The starting design was a 92-residue helical minibinder set against a largely helical face of 6,7-dimethyl-8-ribityllumazine synthase from an unclassified Verrucomicrobiota bacterium. All structures here are models of target and binder together, and all binding outcomes are predictions rather than measurements.

Target sequence: MSRNFPQSPEQSLLFSEEAPLITIIASEYNASFVDAMLEQTQQELRKLDSRTIIKVIRVPGALEIPLLVKLVAERHKSSAIIALGVIIRGETAHADLIAEAITHALLNLSLDYCLPVIHEVLLLNNEEQAQVRCVNGPLYRGVEAARAAIGAIAATRFI

Starting binder: SNYTLHELYQRIVKIGRKIAKKHGLKVAKNFMKGVFKDHFVKPFDLDPEEFDKFFDKDFKNFDDFLKKLKKLMKKLFKERGLDKLFKKLFGD

The predicted pose of the binder on its target:
């Protein structure tokens, strides 16, 4: 009987042969929210597997993220890529279409390179929601991003 | 790559079907859960509790699972005003 993929990967990568390299690509737009997620992601990655090598790349906005994902996937031996961004309806023209375009691009890249891409470029309704998702919890999206990345790496190494 | 959203969904389903044959339905469901959660539920802020509870259910087979997943995702996208995205992804 097959087990579920872990939501909190207590089966860490400690028994694998290589320390994971995780590249985080974080937009500078909506920095107060994205920076909070970035700090949470780094802290949780270190907690889940202290050997984790973390590289952070900042880009001006969310639309620049797919290019950097492609470059990292081609040039680095990242075990996973984490994309962090915040798009707020009403503040960003065409927010829904931008979020769709990013999602479309990131999924294509993940499948093309057979590489986990953790998509936390969030489409949110307003700053109050962004505060709850990115800063105050209990839905800490930066923590979820780290857990998803470690879980995805574990899954790819199982297969 | 040039795949449309629907073609990407079809490719994910193909992988999930191979996993179901090789490792069983539960492993395939967990693969599909991870992909949908990471690429759609989290970025579009879809209801995570309703999404997660769906995966606690038993399904007859992988095709039964896919049919019910489509129904769930239609509801979740509609609740966020993202009906057009749902149609692009599922080919409706």
């Amino acid at each position: 009987m097959s087990r579920n993929f872990p939501q909190s990967p207590e089966q860490s990568l400690l028994f694998s042969e290589e320390a994971p390299l995780i590249t985080i690509i974080a937009s500078e737009y909506n920095a107060s929210f994205v920076d909070a997620m970035l700090e949470q992601t780094q802290q949780e990655l270190r907690k889940l597997d202290s050997r984790t090598i973390i590289k952070v790349i900042r880009v001006p906005g969310a639309l620049e993220i797919p290019l950097l994902v492609k470059l990292v996937a081609e040039r680095h031996k990242s075990s996973a890529i984490i994309a962090l961004g915040v798009i707020i309806r009403g503040e960003t023209a065409h927010a829904d279409l931008i979020a769709e375009a990013i999602t479309h691009a990131l999924l294509n890249l993940s499948l093309d390179y057979c590489l986990p891409v953790i998509h936390e470029v969030l489409l949110l309704n307003n700053e109050e929601q962004a505060q709850v998702r990115c800063v105050n919890g209990p839905l800490y999206r930066g923590v979820e991003a780290a857990r998803a990345a470690i879980g995805a790496i574990a899954a790819t190494r199982f297969i | 790559s040039n795949y449309t959203l629907h073609e990407l969904y079809q490719r994910i389903v193909k992988i999930g079907r191979k996993i179901a044959k090789k490792h069983g339905l539960k492993v395939a469901k967990n693969f599909m859960k991870g992909v949908f959660k990471d690429h759609f539920v989290k970025p579009f802020d879809l209801d995570p509790e309703e999404f997660d509870k769906f995966f606690d259910k038993d399904f007859k087979n992988f095709d039964d699972f896919l049919k019910k997943l489509k129904k769930l995702m239609k509801k979740l996208f509609k609740e966020r005003g993202l009906d057009k995205l749902f149609k692009k992804l599922f080919g409706d």

The binder's N-terminus and first helix lay along the target helix running from Glu100 to Asp112. From its second helix, His39 and Phe40 rested on target Leu107 and Thr103. The following loop met the target's strands, with Pro43 forming a backbone hydrogen bond to Leu123 and Asp45 pairing with the target's Arg133 and Arg141. Binder Arg80, Leu82, Leu85 and Lys88 covered the area around target Arg89, Asp96 and Glu100.

Every mutation below was made in the binder, on the current lead, meaning the best design up to that point.

## Mutant 1

Against the target, the Asp38Ile, Pro43Met, Arg80Ser mutant was predicted to perform far worse than the starting design. No reliable bound arrangement emerged, so the new side chains could not be assessed. Pro43 and Arg80 had both hydrogen-bonded to the backbone of target Leu123, and replacing them together may have loosened that attachment.

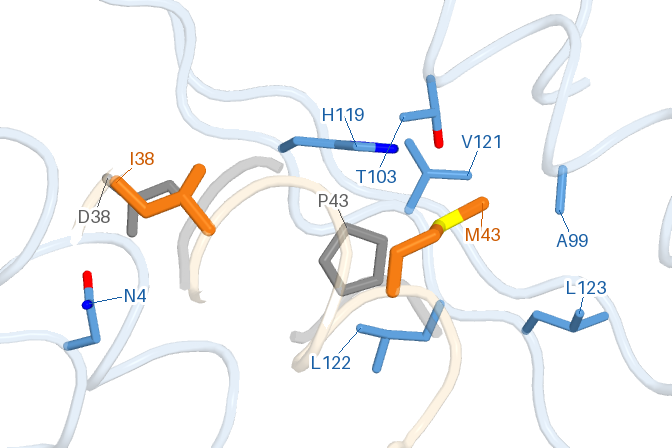
Pro43Met and Asp38Ile near target His119, Val121 and Leu123, with old side chains gray, new ones orange and target residues blue. Dashes in these pictures mark polar contacts in a single prediction; the description keeps to bonds found in a majority of the models.

## Mutant 2

Thr4Ser, Asn30Phe and Phe40Pro together gave what was likely a much poorer binder than the current lead, by prediction. Phe30 reached target Ala155, but Pro40 gave up the phenylalanine's contact with target Thr103. Proline lacks a backbone amide hydrogen and may also have distorted the end of the second helix.

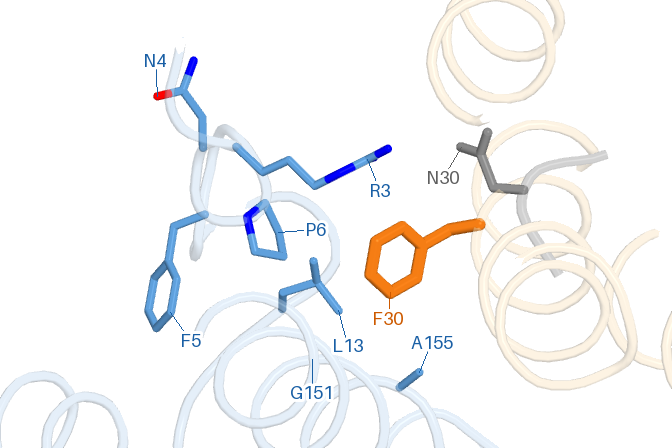
Asn30Phe with target Asn4, Gly151 and Ala155.

## Mutant 3

For the Asn2Leu, His39Gln, Leu82Tyr mutant, predicted affinity declined sharply. Leu2 settled against target His104 and Asn108, Gln39 added a hydrogen bond to the backbone of target Val117, and Tyr82 traded contact with target Asp96 for Arg89. Meanwhile, binder Ser1, Lys42 and Arg80 lost hydrogen bonds, which may have outweighed those gains.

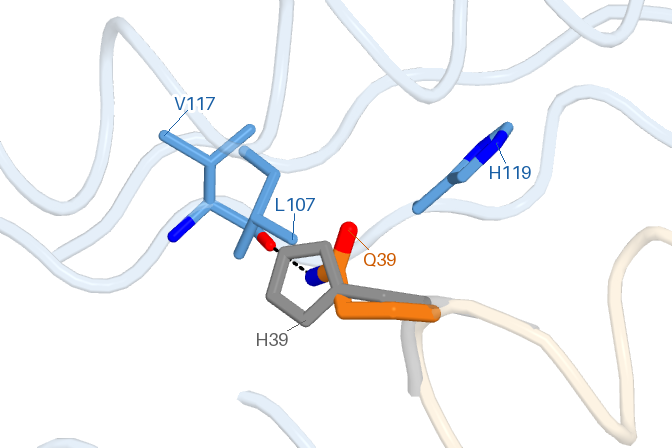
His39Gln with target Leu107, Val117 and His119.

## Mutant 4

The Arg80Leu, Leu82Asp, Lys88Leu mutant performed worse than the current lead in the prediction. The binder shifted, losing the hydrogen bonds of Arg80 and the salt bridge from Lys88 to target Glu100. Asp82 also put a negative charge beside target Asp96, so this acidic patch probably became a less welcoming partner.

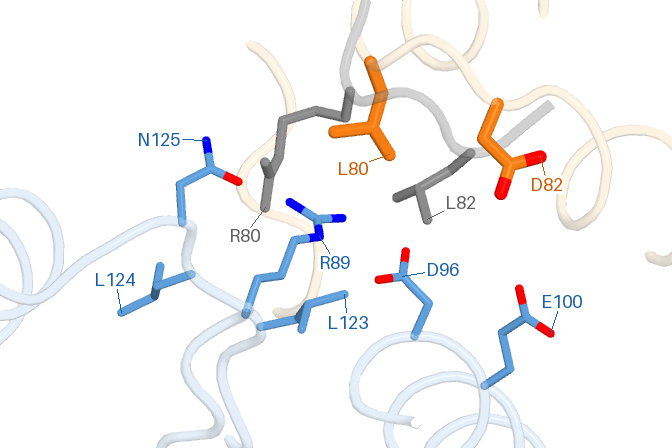
Arg80Leu and Leu82Asp near target Arg89, Asp96 and Leu123.

## Mutant 5

Thr4Ser, His23Arg and Asp38Tyr made a binder predicted to be better than the current lead. Asp38 had only grazed the target, whereas the tyrosine ring rested against target Ala148, a small nonpolar residue that leaves room for a bulky neighbor. Ser4 stayed peripheral and Arg23 found no lasting partner, while binder Lys42 gained a salt bridge to target Glu144. Tyr38 was the likeliest contributor, though it was not tested alone. All three mutations were carried forward.

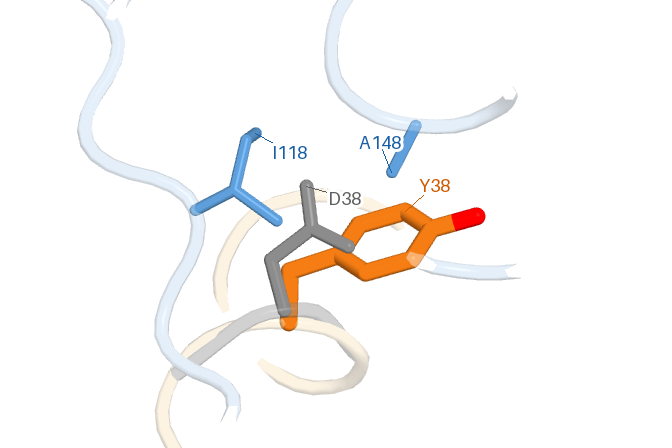
Asp38Tyr with target Ile118 and Ala148.

## Mutant 6

With Leu5Thr, Pro43Trp and Leu85Trp, computed affinity fell steeply. The model could not place the binder with any certainty. Leu5, Pro43 and Leu85 had lain against target His104, His119 and Glu100, respectively. As in mutant 1, a larger residue had replaced the proline, hinting that the loop depended on its compact, rigid ring.

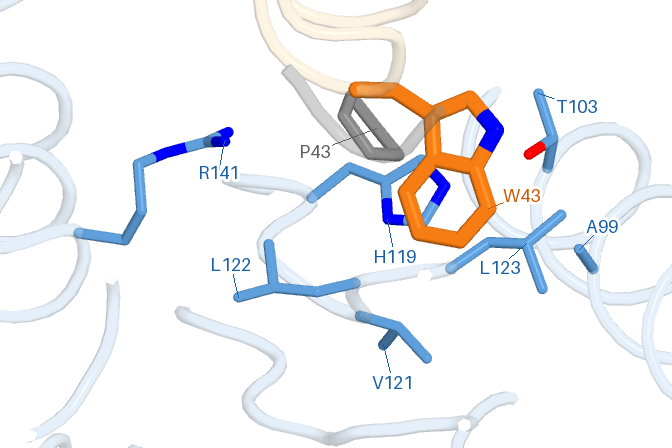
Pro43Trp among target Thr103, His119, Val121 and Leu123.

## Mutant 7

Against the target, the Ser1Gln, Lys42Arg, Lys88Arg mutant was predicted to perform on par with the current lead. Gln1 kept a backbone hydrogen bond to target Asn108, and Arg88 preserved the salt bridge to target Glu100. Arg42 paired with target Glu120 as well as Glu144, but still held a positive charge near target Arg141. The charge pattern had changed little, and the lead was retained.

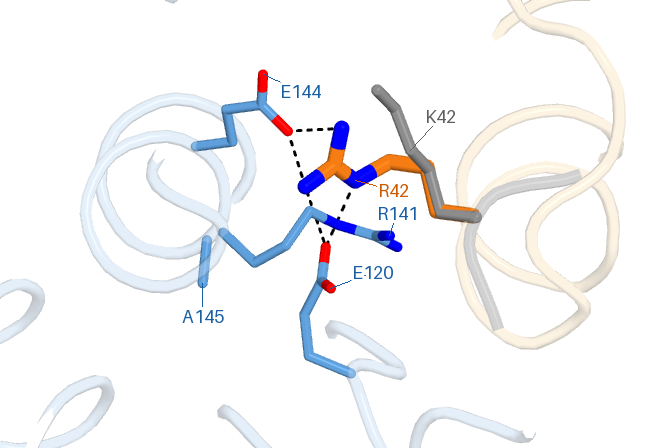
Lys42Arg with target Glu120, Arg141 and Glu144.

## Mutant 8

Tyr3Lys, Leu5Phe and Leu8Asn yielded a likely better binder than the current lead, according to the modeling. Leu5 had been touching only target His104, but the broader Phe5 spanned Glu100, Thr103 and His104. Asn8 stayed against target Leu107, reached Leu111 and hydrogen-bonded to Asn108, suiting a spot where polar and nonpolar groups meet. The backbone of Lys3 bonded to both target His104 and Asn108.

Elsewhere, binder Arg11 engaged target Leu111 and Asp112, and Arg23 bonded to the backbone of target Phe158. The gain probably reflected a better seating of the whole first helix. All three mutations joined the lead.

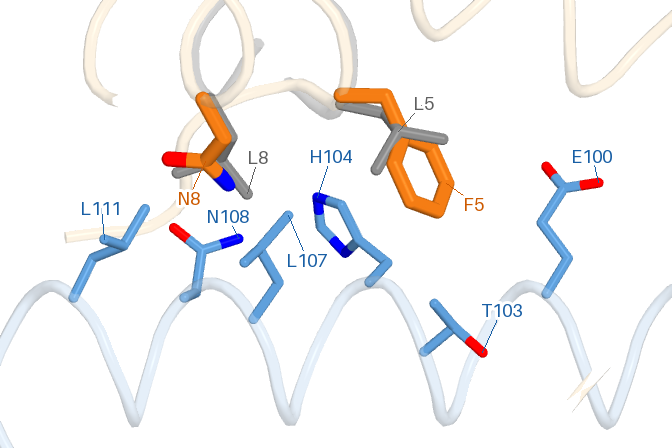
Leu8Asn and Leu5Phe along target Thr103, His104, Leu107 and Asn108.

## Mutant 9

For the Ile12Leu, His39Asp, Phe44Ser mutant, predicted affinity dropped heavily. Leu12 kept the isoleucine's contacts with target Leu107 and Leu111, but Asp39 and Ser44 both lost their hold and the binder moved. Phe44 had covered target Ala99, Thr103 and Leu123, and His39 had covered Leu107. Small polar side chains were probably poor substitutes on that largely nonpolar surface.

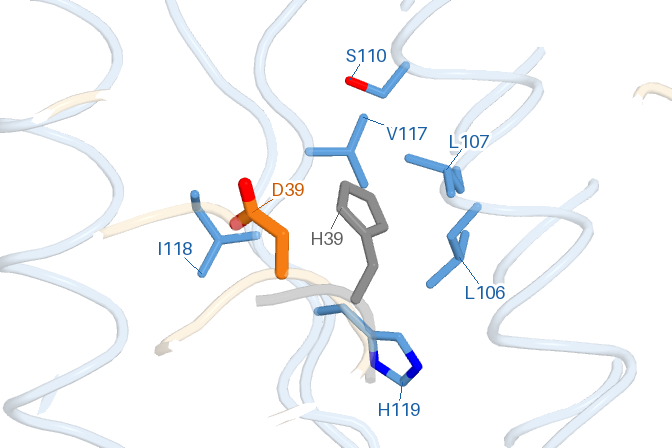
His39Asp near target Leu107, Val117 and His119.

## Mutant 10

The Asn2Ile, Phe5Met, Arg23Glu mutant performed far worse than the current lead in the model. Ile2 remained marginal, while Met5 kept target Thr103 and His104 but no longer reached Glu100. Glu23, unable to donate a side-chain hydrogen bond as arginine does, lost the link to target Phe158. Binder Ser1 also released target Asp112, suggesting that the first helix had loosened at both ends.

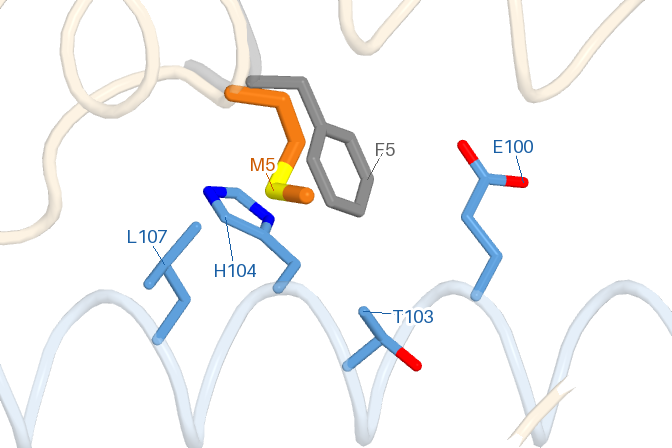
Phe5Met with target Glu100, Thr103 and His104.

## Mutant 11

His39Asp, Phe40Leu and Lys42Tyr produced a binder predicted to be poorer than the current lead. Asp39 only brushed the target, and Leu40 did not keep the phenylalanine's contacts with target Thr103 and Leu107. Tyr42 lay against target Glu120, Arg141 and Glu144 without the former salt bridge. Thinner coverage of Leu107 was a plausible cause.

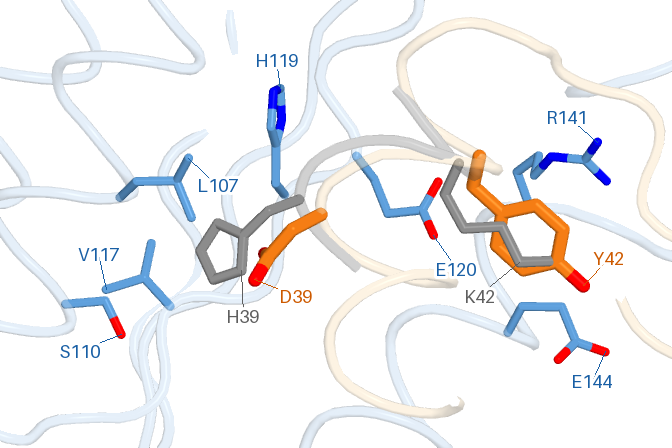
Lys42Tyr and His39Asp with target Leu107, Glu120, Arg141 and Glu144.

## Mutant 12

With Ser1Asn, Phe5Ile and Arg23Asn, expected affinity declined greatly. Asn1 lost the bonds to target Asp112, Asn23 lost the bond to target Phe158, and Ile5 retained only target His104. The backbone of binder Lys3 let go too. The pattern resembled mutant 10, which had also replaced both Phe5 and Arg23, so their separate roles stayed unresolved.

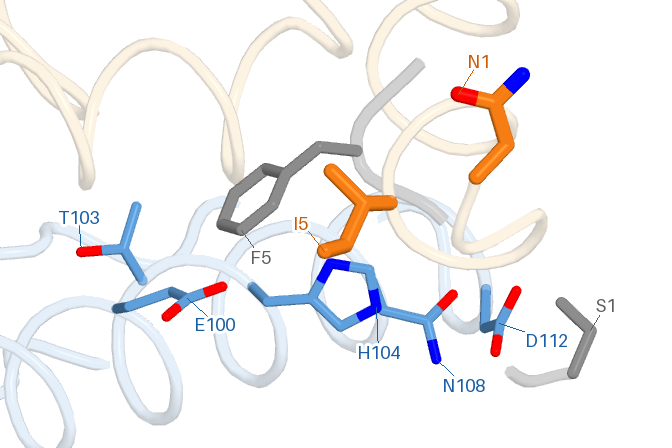
Phe5Ile and Ser1Asn along target His104, Asn108 and Asp112.

## Mutant 13

Against the target, the Phe5Leu, Asn8Asp, Leu85Asp mutant was predicted to fare much worse than the current lead. Leu5 held only target Glu100, and Asp8 hydrogen-bonded to target His104 and Asn108 but lost Leu111. Asp85 replaced a nonpolar contact with a negative charge close to target Asp96 and Glu100. Repulsion there probably compounded the loss of the aromatic ring.

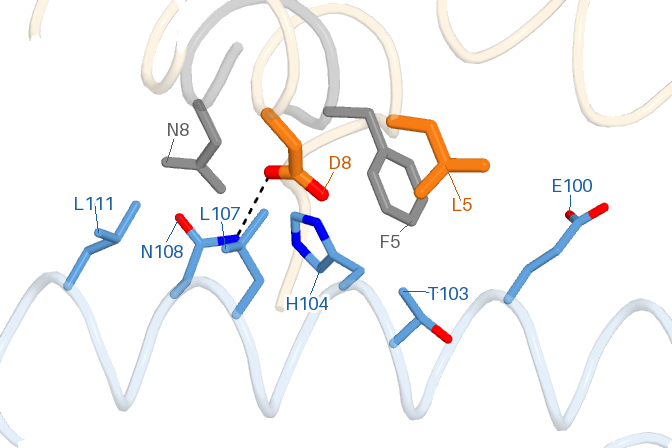
Asn8Asp and Phe5Leu with target Glu100, His104, Asn108 and Leu111.

## Mutant 14

His39Met, Arg80Gln and Gly81Trp left the modeled binder likely on par with the current lead. Met39 extended beyond target Leu107 to Leu106, Val117 and His119, as suits a flexible nonpolar chain. Gln80 lost the arginine's hydrogen bonds, but also its charge next to target Arg89, and Trp81 made no sustained contact. Gains and losses may have canceled, and the mutations were not kept.

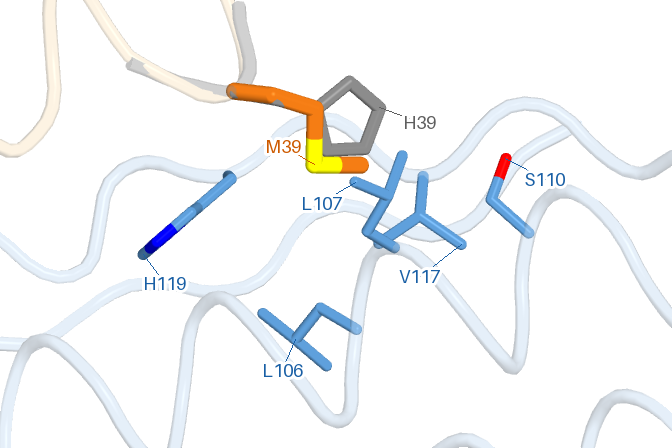
His39Met with target Leu106, Leu107, Val117 and His119.

## Mutant 15

For Asp83Gly alone, predicted affinity declined sharply. Neither residue had a persistent target contact, so direct interactions did not explain the result. Glycine may have destabilized the binder's fifth helix. Contacts also rearranged at the N-terminus, where Phe5 lost target Glu100 and gained Leu107.

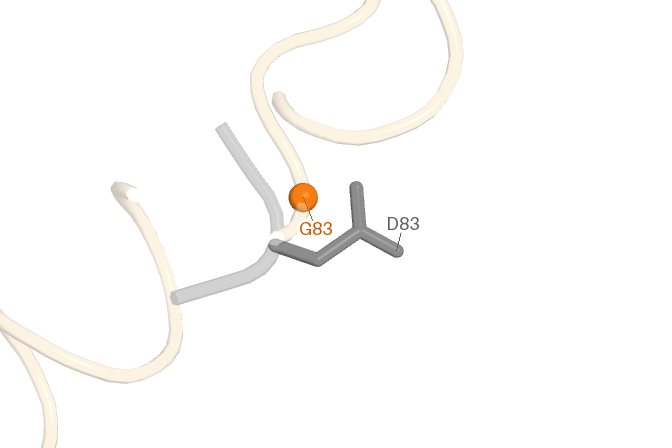
Asp83Gly, with no target residue close enough to be drawn.

## Mutant 16

The Met32Phe mutant was computed to perform about as well as the current lead. Neither side chain engaged the target steadily, and the second helix apparently tolerated one large nonpolar residue in place of another. The lead kept Met32.

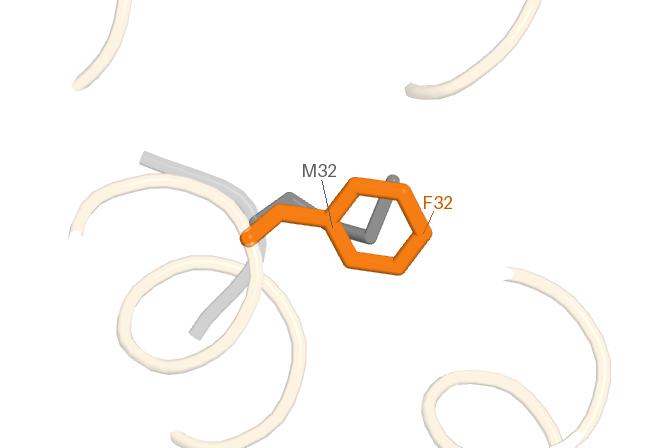
Met32Phe, with no target residue near enough to show.

## Mutant 17

Ser1Gly, Lys3Phe and Asn8Phe gave a binder predicted to be far poorer than the current lead. Gly1 lost the side-chain hydrogen bond to target Asp112, and Phe8 lost the one to target Asn108. Both new rings touched target Leu111, while binder Arg11 and Ile12 lost contact with it and Arg11's salt bridge to Asp112 broke. The rings seemed to have crowded out existing partners.

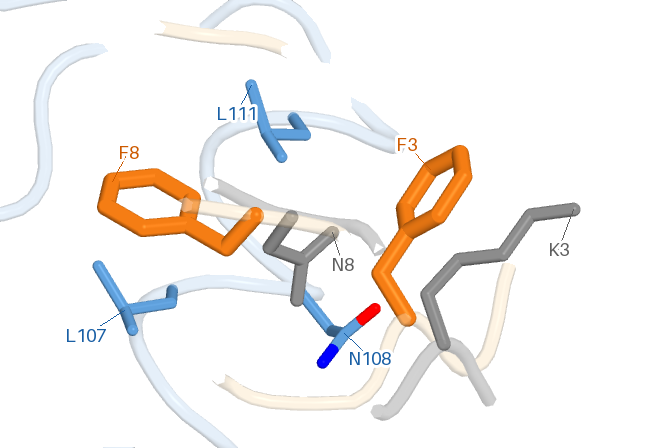
Lys3Phe and Asn8Phe with target Leu107, Asn108 and Leu111.

## Mutant 18

For Lys42Ser alone, predicted affinity improved. Lysine had formed a salt bridge with target Glu144, but at the price of sitting near the positive target Arg141. Serine gave up both interactions and hydrogen-bonded to target Glu120, while binder His39 gained a bond to the backbone of target Val117. A small, neutral residue probably fitted this mixed-charge site better than lysine, or than the arginine and tyrosine tried in combination earlier. The mutation was kept.

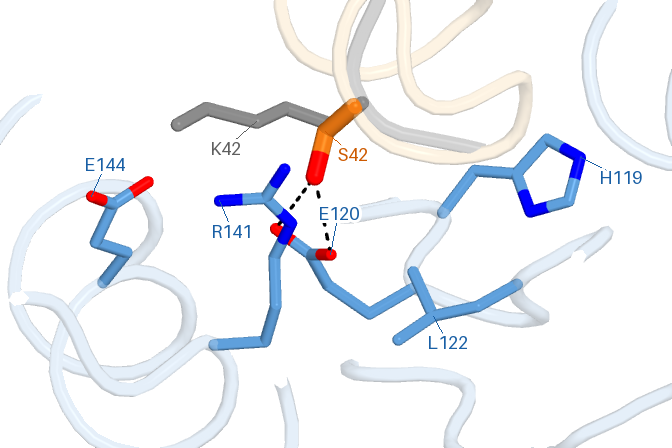
Lys42Ser with target Glu120, Arg141 and Glu144.

## The resulting design

Mutant 18 was the best design overall, with a confidently modeled interface and far better predicted binding than the start. It carried Tyr3Lys, Thr4Ser, Leu5Phe, Leu8Asn, His23Arg, Asp38Tyr and Lys42Ser.

Final binder: SNKSFHENYQRIVKIGRKIAKKRGLKVAKNFMKGVFKYHFVSPFDLDPEEFDKFFDKDFKNFDDFLKKLKKLMKKLFKERGLDKLFKKLFGD

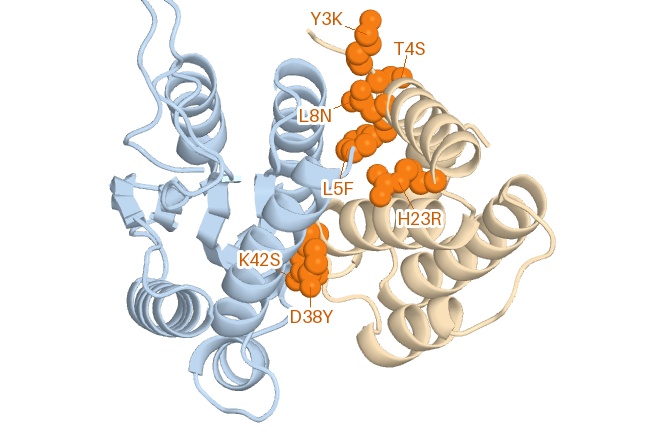
The whole final complex, with the target pale blue, the binder pale orange and side chains that differ from the start as orange spheres.

## What the predictions favored

Along the target helix from Glu100 to Asp112, the predictions favored a mix of nonpolar cover and well-placed polar groups. Binder Phe5 spanned target Thr103 and His104, Asn8 bonded to Asn108, Ile12 covered Leu107 and Leu111, and Ser1 and Arg11 held Asp112. Farther along, binder Arg23 supplied a hydrogen bond to the backbone of target Phe158.

In the middle of the interface, they favored aromatic rings at binder positions 38, 40 and 44, an uncharged histidine or possibly methionine at 39, and proline at 43. Position 42 did best with a small, neutral hydrogen-bonding side chain, while Asp45 matched target Arg133 and Arg141. Near target Glu100, the preferred designs kept leucine at 85 and a positive charge at 88.

The predictions disfavored glycine at binder position 83. They also went against designs with aspartate at 39, 82 or 85, larger residues at 43, nonaromatic replacements for Phe5, Phe40 or Phe44, or extra rings crowding target Leu111. Only Asp83Gly, Met32Phe and Lys42Ser were tested singly, so the other preferences remained inferences from combined mutations and modeled contacts.